Client: The target is a histidine kinase from unclassified Deltaproteobacteria, possibly just one domain of it: MVDSLDVIIVDDDPVVCNVIAMMIKLFYSWGQVYTFTKAEEAVSFCRKRKSSLAIFVLDVFLEEETGFGFLEAIVDRYPLAYQDTIIVTGNVSEDVINMCVASNITYLIEKPIRPYTLQMAVRAIVAKYIKFAKKILQDPVLAKSIDAF

The starting minibinder is: SDEEAEKLADALIKAVKKWFPGDPELVEIGTKVVKKFVEKKKKKNGGNMKFTKKDVYLVAYMFYLKVKDRKNFLIMLIAFYLALMEAYDLLN

Predicted complex (target, then binder):
């Protein structure tokens, strides 16, 4: 949907994609959940979407690139892509940690994925957006000023 | 001044286009809201066109009123607010 906060999962293992999608679908109501086993297809899909906002769940090691390379390919269309990314990896190394820190990626999850860990990361990103919306809608001075519209 | 008003509008519209890249309808709605805000600010403040955080919330709320009846309007509002904040940071 044009006006949803979709979750976009990229992992070259289709079993992992399905597991992550199932875990998210149990609680997630802000948009659709899409899975991709090929980063090129995920990039194409992301560029066709009408929204510049999405939550990304990315494996670090994809067939022909990294999850960081995927983010680099879409950041022109998704300016908050790095902030809204959850990195998932079976191999947490100093290199992966250093890349997350350098990219300002806060959410790094080691496989096997614990459902509550994934849920907390997704909900933190959503809570950021809900807080912004509530701040705007709850300002009574703005409500009185709006009739000039 | 008229020049300052035009510069403010251009900066805001540029940010709106960046945050709604695949949605010309929302870009048009956002552009109209921005232009209406700038025109009213010019009249109200005697040409003082400093873009403030209070202005960010006002323009965001004006946009909300245009989209509030749409499904999932909160996502549209959030994206528009973030566009305004990007412009605010660049202008200040």
């Amino acid at each position: 949907m044009v006006d949803s906060l979709d979750v976009i999962i990229v992992d070259d293992d289709p079993v992992v994609c399905n597991v992550i999608a199932m875990m998210i679908k149990l609680f997630y109501s802000w948009g659709q959940v899409y899975t991709f086993t090929k980063a090129e297809e995920a990039v194409s899909f992301c560029r066709k979407r009408k929204s510049s906002l999405a939550i990304f769940v990315l494996d670090v090691f994809l067939e022909e690139e990294t999850g960081f390379g995927f983010l680099e390919a879409i950041v022109d269309r998704y300016p908050l892509a790095y902030q809204d990314t959850i990195i998932v990896t079976g191999n947490v190394s100093e290199d992966v940690i250093n890349m997350c820190v350098a990219s300002n990626i806060t959410y790094l999850i080691e496989k096997p994925i614990r459902p509550y860990t994934l849920q907390m990361a997704v909900r933190a990103i959503v809570a950021k957006y809900i807080k912004f919306a509530k701040k705007i809608l709850q300002d009574p001075v703005l409500a009185k000023s709006i009739d000039a519209f | 001044s008229d020049e300052e008003a035009e510069k403010l509008a251009d900066a805001l519209i540029k940010a709106v286009k960046k945050w709604f890249p695949g949605d010309p309808e929302l870009v048009e709605i956002g552009t109209k809201v921005v232009k209406k805000f700038v025109e009213k600010k010019k009249k109200k403040n005697g040409g003082n066109m400093k873009f403030t955080k209070k202005d960010v919330y006002l323009v965001a709320y004006m946009f909300y009123l245009k989209v509030k009846d749409r499904k999932n309007f909160l996502i549209m509002l959030i994206a528009f607010y973030l566009a305004l904040m990007e412009a605010y940071d660049l202008l200040n």

Consultant: All structures and effects discussed here come from computation, not experiment.

Client: Which way does M76N/L84M shift predicted affinity?

Consultant: Upward; affinity likely rises. The starting binder has no reliable pose to compare with, and neither Asn76 nor Met84, both in binder helix 4, touches the target steadily, so contacts don't explain the gain. This variant becomes the working design.

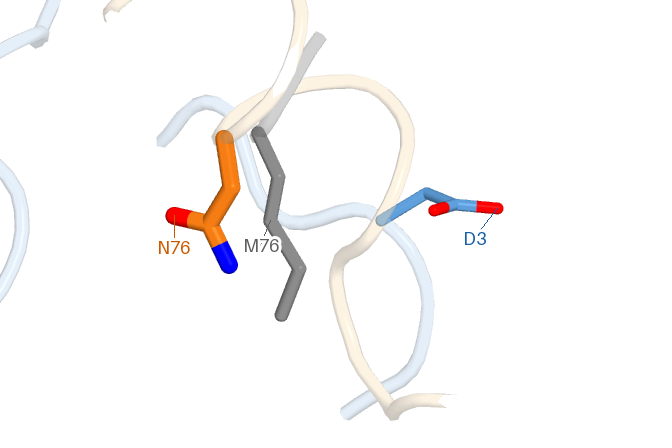
M76N beside target Asp3, with the old side chain gray, the new one orange and the target's residues blue. Throughout, dashed lines are the polar contacts of just the one model drawn; some don't hold up in repeat predictions, and the text doesn't count them.

Client: Would you class K18V/F37L as affinity-enhancing, affinity-reducing or neutral?

Consultant: Affinity-reducing, by prediction. In the working design, Lys18 in helix 1 grazes target Pro79, and Phe37 in helix 2 rests on target Phe149. The variant has no dependable pose. Shorter side chains may fall short of those partners, though either swap could be responsible.

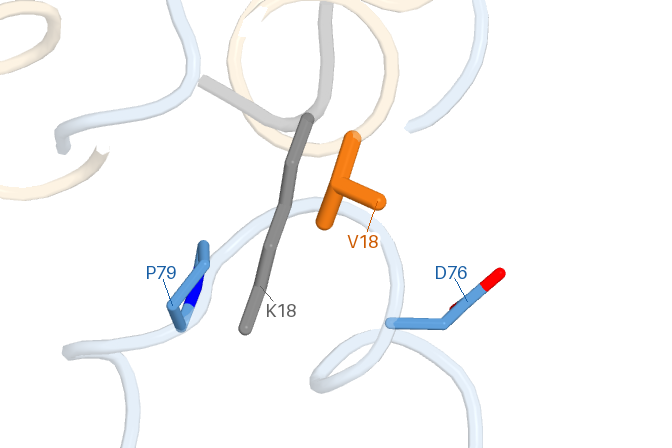
K18V with target Asp76 and Pro79.

Client: Is complex formation expected to be favoured or disfavoured by L77Y/L82F?

Consultant: Strongly disfavoured, with no convincing pose predicted. Both leucines lie in binder helix 4, Leu77 against target Ile136 and Leu137, and Leu82 against target Phe132. Rigid aromatic rings may be too bulky for this nonpolar surface.

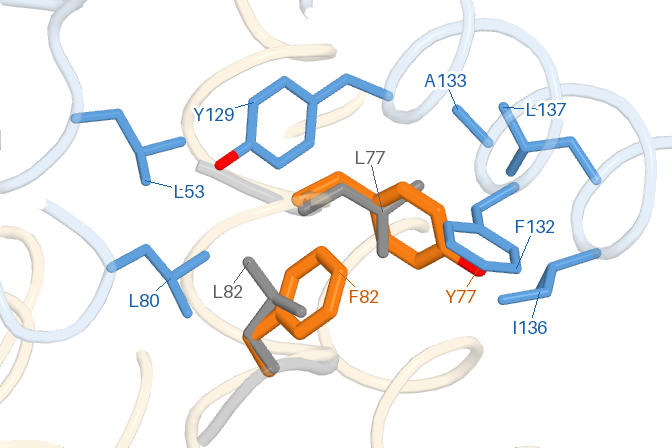
L77Y/L82F among target Leu53, Tyr129, Phe132, Ile136 and Leu137.

Client: Does K40R/I78R leave binding better or worse than the working design's?

Consultant: Worse, in the prediction, and the pose becomes uncertain. Binder Lys40, in helix 2, lies against target Phe149 and hydrogen-bonds to its backbone, while Ile78 in helix 4 contacts target Tyr129. K40R keeps its charge, so I suspect I78R, which brings a charge to a nonpolar contact, but neither appears alone.

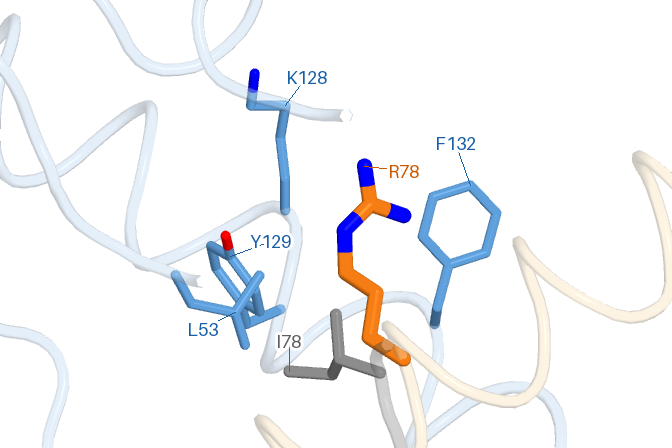
I78R near target Leu53, Lys128, Tyr129 and Phe132.

Client: Does Y61E/N72G affect how the binder binds?

Consultant: It seems to: predicted binding improves, and this becomes the working design. Tyr61 in binder helix 3 sits on target Leu142 and Ile146, whereas Glu61 has no stable partner. Loop residue Asn72 hydrogen-bonds to target Ser4's backbone; Gly72 only brushes target Asp3. Binder Leu58 also leaves target Leu142, Ile146 and Phe149, while binder Ile78 gains target Ala133. Helix 4 may settle better, but the contacts hardly explain the improvement.

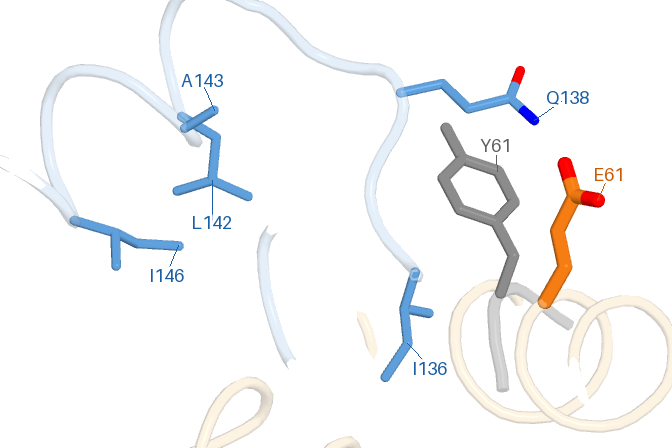
Y61E near target Leu142, Ala143 and Ile146.

Client: Should I expect I75E/L77M to boost binding?

Consultant: No, expect a steep decline, with no trustworthy pose. In binder helix 4, Ile75 lies against target Asp3 and Leu5, and Leu77 against target Ile136 and Leu137. Glutamate would put a negative charge beside both an acid and a hydrophobic residue, which plausibly hurts. Methionine's flexibility could cost something too.

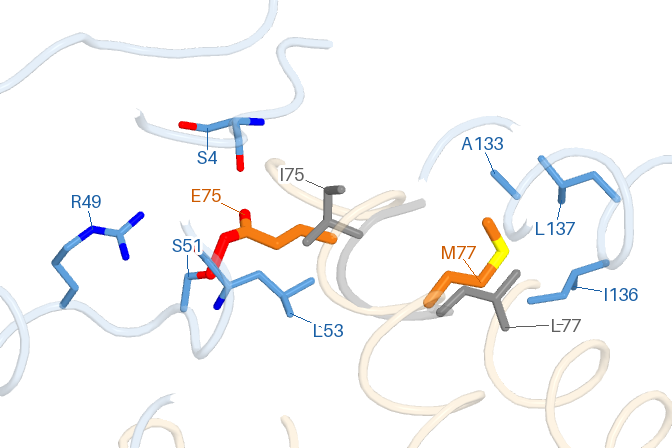
I75E/L77M with target Ser4, Leu53, Ile136 and Leu137.

Client: In which direction does G72N move affinity?

Consultant: Neither; affinity is likely unchanged. The restored loop asparagine leans on target Asp3, which glycine only skims, to no evident benefit. This suggests Y61E supplied the earlier gain. The working design keeps Gly72.

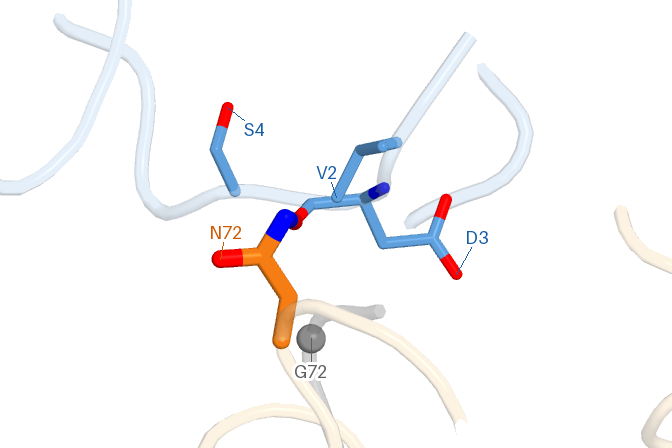
G72N beside target Val2, Asp3 and Ser4, with the old binder overlaid on the new pose.

Client: How would you classify E6K/L26M/K54R?

Consultant: As likely affinity-enhancing, and all three swaps enter the working design. Binder positions 6 and 26, in helices 1 and 2, have no lasting target contact before or after. In helix 3, Arg54 reaches target Leu142, where lysine had no steady partner. Binder Leu58 also regains that leucine, and binder Met62 meets target Ile146. Closer packing of helix 3 may be the reason, though no single swap can be credited.

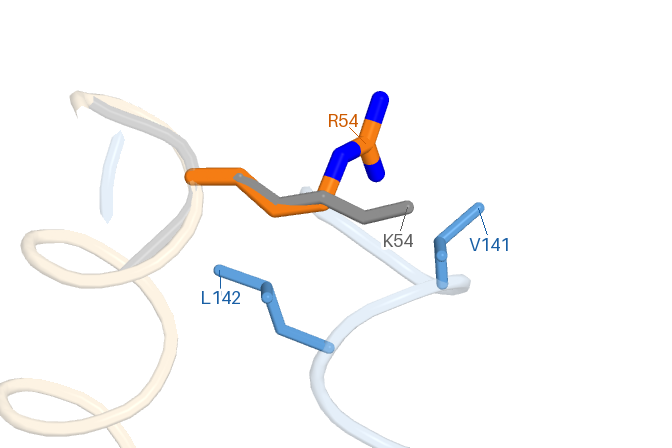
K54R near target Val141 and Leu142, with the old binder overlaid on the new pose.

Client: Does L65A/Y81R favour or disfavour the complex?

Consultant: It is predicted to disfavour it. Leu65 in binder helix 3 contacts target Ile146, which alanine no longer holds. Tyr81 in helix 4 spans target Phe132 and Ile136, but arginine keeps only Ile136. Both swaps give up hydrophobic packing, a likely source of the decline.

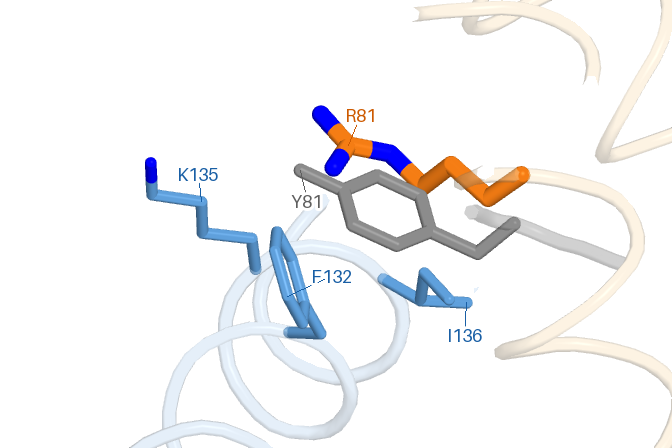
Y81R with target Phe132, Lys135 and Ile136.

Client: Is binding better or worse with D23Q/Y81F?

Consultant: Much worse, by prediction, and no clear pose emerges. Binder loop residue Asp23 rests on target Lys50 but also sits near the like-charged target Asp3, so neutralising it sounds harmless. Phenylalanine keeps the ring that Tyr81 lays on target Phe132 and Ile136. Perhaps the charge near Lys50 or the tyrosine hydroxyl matters, but the contacts don't settle it.

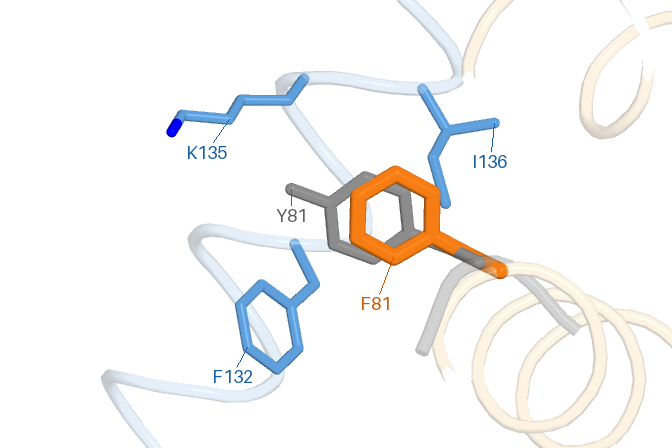
Y81F with target Phe132, Lys135 and Ile136.

Client: Does K40Q/E61D/L82V have any effect on binding?

Consultant: It seems to: modelled binding weakens sharply, and the pose is unresolved. In the current working design, Lys40 touches target Phe149, Glu61 now lies on target Ala143 and Ile146, and Leu82 meets target Phe132. Every replacement is shorter and may miss its partners. Valine also suits a helix less well than leucine.

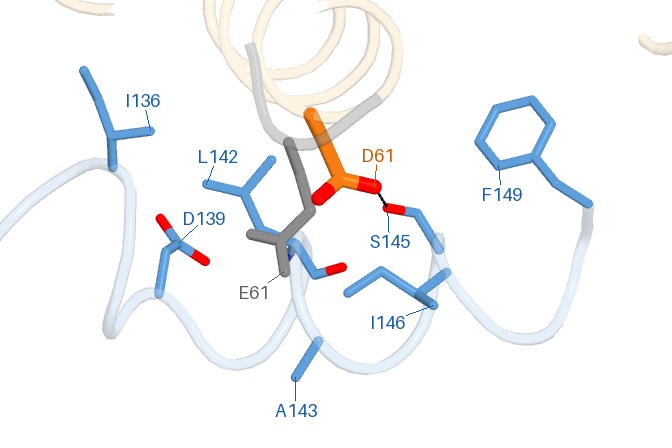
E61D near target Leu142, Ala143, Ile146 and Phe149.

Client: Can I expect a boost from R54L/E61L?

Consultant: No, expect a large drop. Leu54 only grazes target Leu142, against which arginine nestles, and Leu61 keeps target Ile146 but loses Ala143. Binder Leu58 shifts from target Leu142 to Ser145. New hydrogen bonds, from binder Lys44 to target Ala148's backbone and from binder Tyr57 to target Lys135, apparently don't compensate. Making helix 3 greasier is evidently not enough.

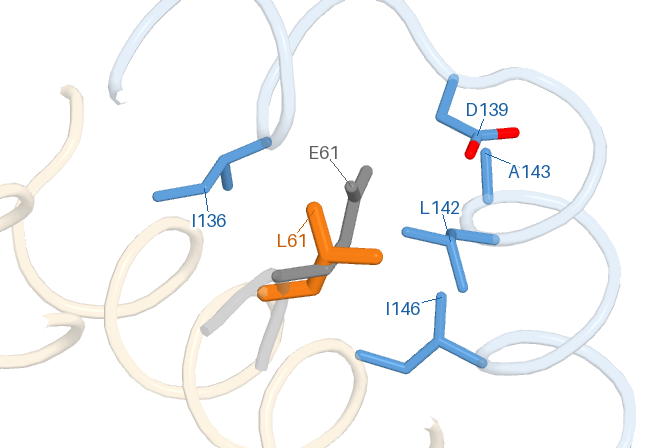
E61L near target Leu142, Ala143 and Ile146.

Client: Predict which way P21F/K40Q/E61D shifts affinity.

Consultant: Downward; affinity likely drops. Binder loop residue Pro21 touches target Arg77, and phenylalanine adds target Ser51, Ser52 and Tyr78. However, Gln40 loses target Phe149, and Asp61 loses target Ala143 and Ile146. The drop is milder than when L82V accompanied those two swaps, so valine may have hurt there, or phenylalanine may help here.

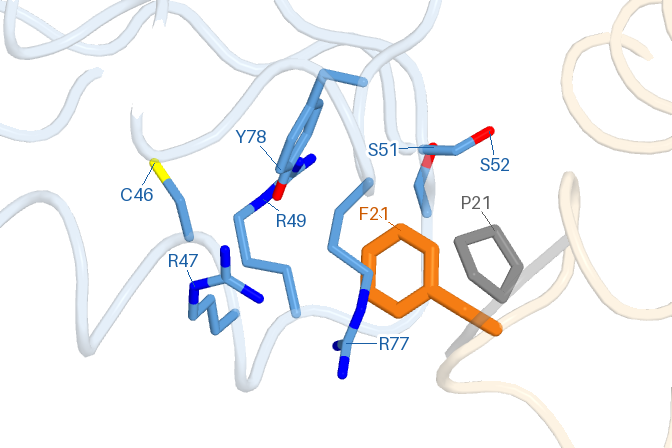
P21F among target Ser51, Ser52, Arg77 and Tyr78.

Client: Is G22D/L58M/G72D enhancing, reducing or neutral?

Consultant: Strongly affinity-reducing, according to the prediction. Binder Gly22 skims target Arg49, Lys50 and Arg77, and aspartate there forms a salt bridge with Arg77. Asp72, like glycine, just brushes target Asp3. Binder position 58 trades target Leu142 for Phe149, and binder Met62 loses target Ile146. Replacing the flexible loop glycine at 22 may cost more than the salt bridge returns, and Asp72 adds an acid near another.

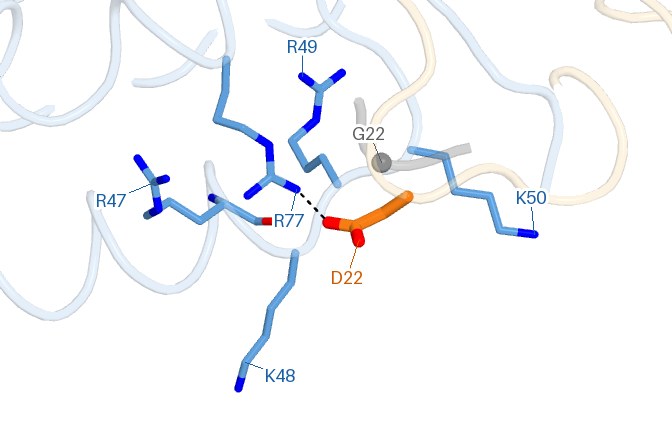
G22D near target Arg49, Lys50 and Arg77.

Client: Would K44F/L74H/A79L favour complex formation?

Consultant: No, it is predicted to be heavily disfavoured, with no credible pose. Lys44 in binder helix 2 only brushes target Ala148. In helix 4, Leu74 sits against target Trp30 and Ala133, and Ala79 just reaches target Leu53. Polar histidine may suit that hydrophobic spot poorly, and leucine at 79 may crowd the surface, but the swaps can't be separated.

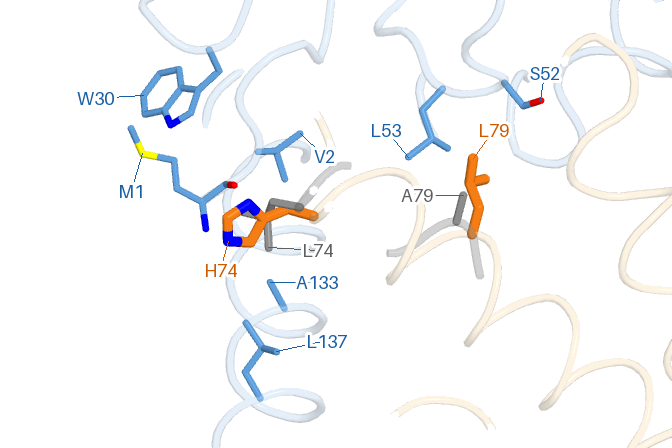
L74H/A79L with target Trp30, Leu53 and Ala133.

Client: Does E61K/N76Y bind better or worse than the working design?

Consultant: Far worse, as modelled. Binder Asn76 now hydrogen-bonds to target Asp3, and tyrosine there has no steady contact. Lys61 keeps target Ile146 but not Ala143, and binder Met62 loses Ile146. Binder Tyr57, Leu58 and Ile78 gain contacts with target Lys135, Ser145 and Leu53, respectively, yet the lost bond and reversed charge may outweigh them.

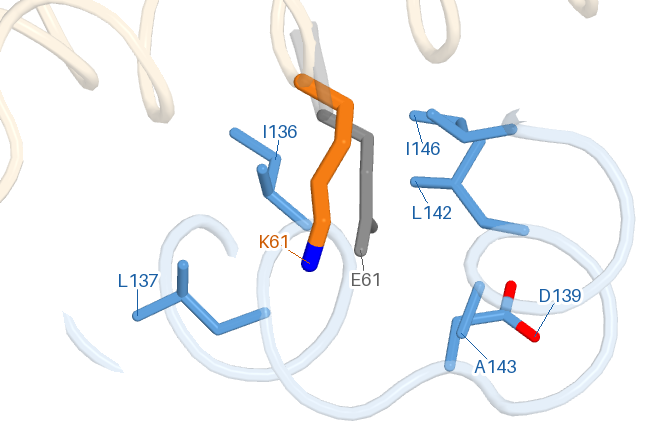
E61K near target Asp139, Leu142, Ala143 and Ile146.

Client: Does N76S affect binding?

Consultant: It seems to: predicted binding weakens. Serine is polar but probably too short to keep the hydrogen bond to target Asp3, and a new bond from binder Tyr57 to target Lys135 doesn't make up for it. This lone swap supports a real role for Asn76 in the model.

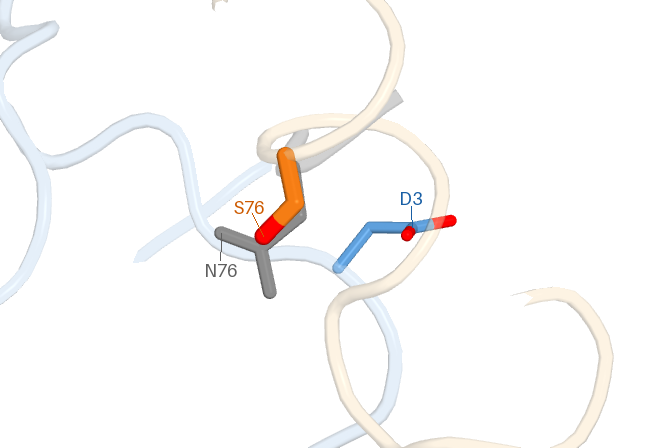
N76S beside target Asp3.

Client: Should I expect L58M to boost binding?

Consultant: Yes, a boost is likely, and the working design takes it. Leu58 in binder helix 3 contacts target Leu142, while methionine has no consistent partner, so contacts leave the gain unexplained. It does suggest that the aspartates caused the decline of G22D/L58M/G72D.

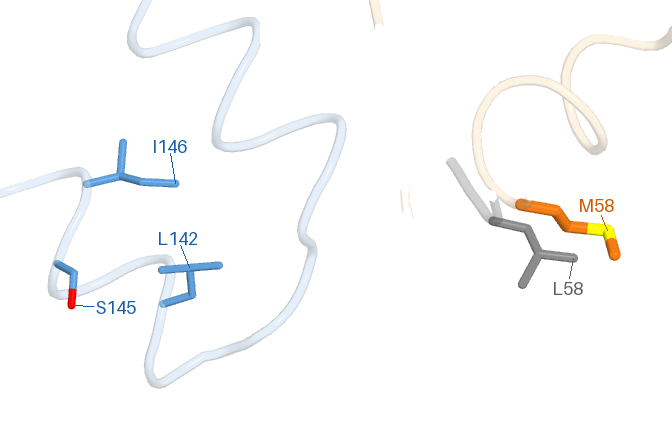
L58M near target Leu142, Ser145 and Ile146.

Client: Which design is best overall?

Consultant: That one, carrying E6K/L26M/K54R/L58M/Y61E/N72G/M76N/L84M. It has a confidently modelled interface and is predicted to bind far better than the start: SDEEAKKLADALIKAVKKWFPGDPEMVEIGTKVVKKFVEKKKKKNGGNMKFTKRDVYMVAEMFYLKVKDRKGFLINLIAFYLAMMEAYDLLN

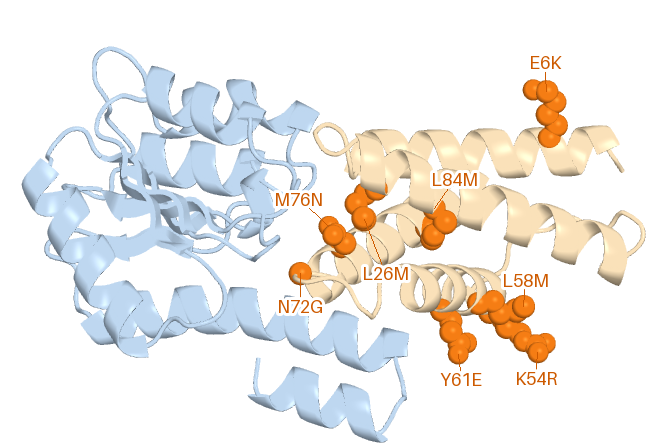
The whole final complex, with the target pale blue, the binder pale orange and side chains that differ from the start as orange spheres.

Client: What does this target want from a binder?

Consultant: The predictions favour a hydrophobic face on binder helix 4. Phe73 meets target Leu142, and Leu74 meets target Ala133 and Ile146. Ile75 covers target Asp3 through Leu5, plus Leu53. Leu77, Ile78, Tyr81 and Leu82 share the target helix bearing Tyr129, Phe132, Ala133, Ile136 and Leu137. Positions 74, 75, 77, 78 and 82 seem to suit leucine or isoleucine, 81 tyrosine, and 76 an asparagine that bonds to target Asp3.

Around that core, binder Lys18 and Trp19 rest on target Pro79, with Trp19 also reaching target Leu80 and bonding through its backbone to target Ser52. Binder Pro21, Asp23 and Lys71 touch target Arg77, Lys50 and Val2, respectively. Helix 3 adds Tyr57 on target Lys135 and Tyr64 on target Leu137 and Leu142. Met58 and Glu61 are favoured too, although neither holds a steady contact in the final model.

The predictions argue against adding charge to helix 4's hydrophobic face, resizing its leucines or putting acids in place of the loop glycines, though those lessons come from combined swaps. An extra hydrogen bond or salt bridge at the edge is not, by itself, a sign of better predicted binding.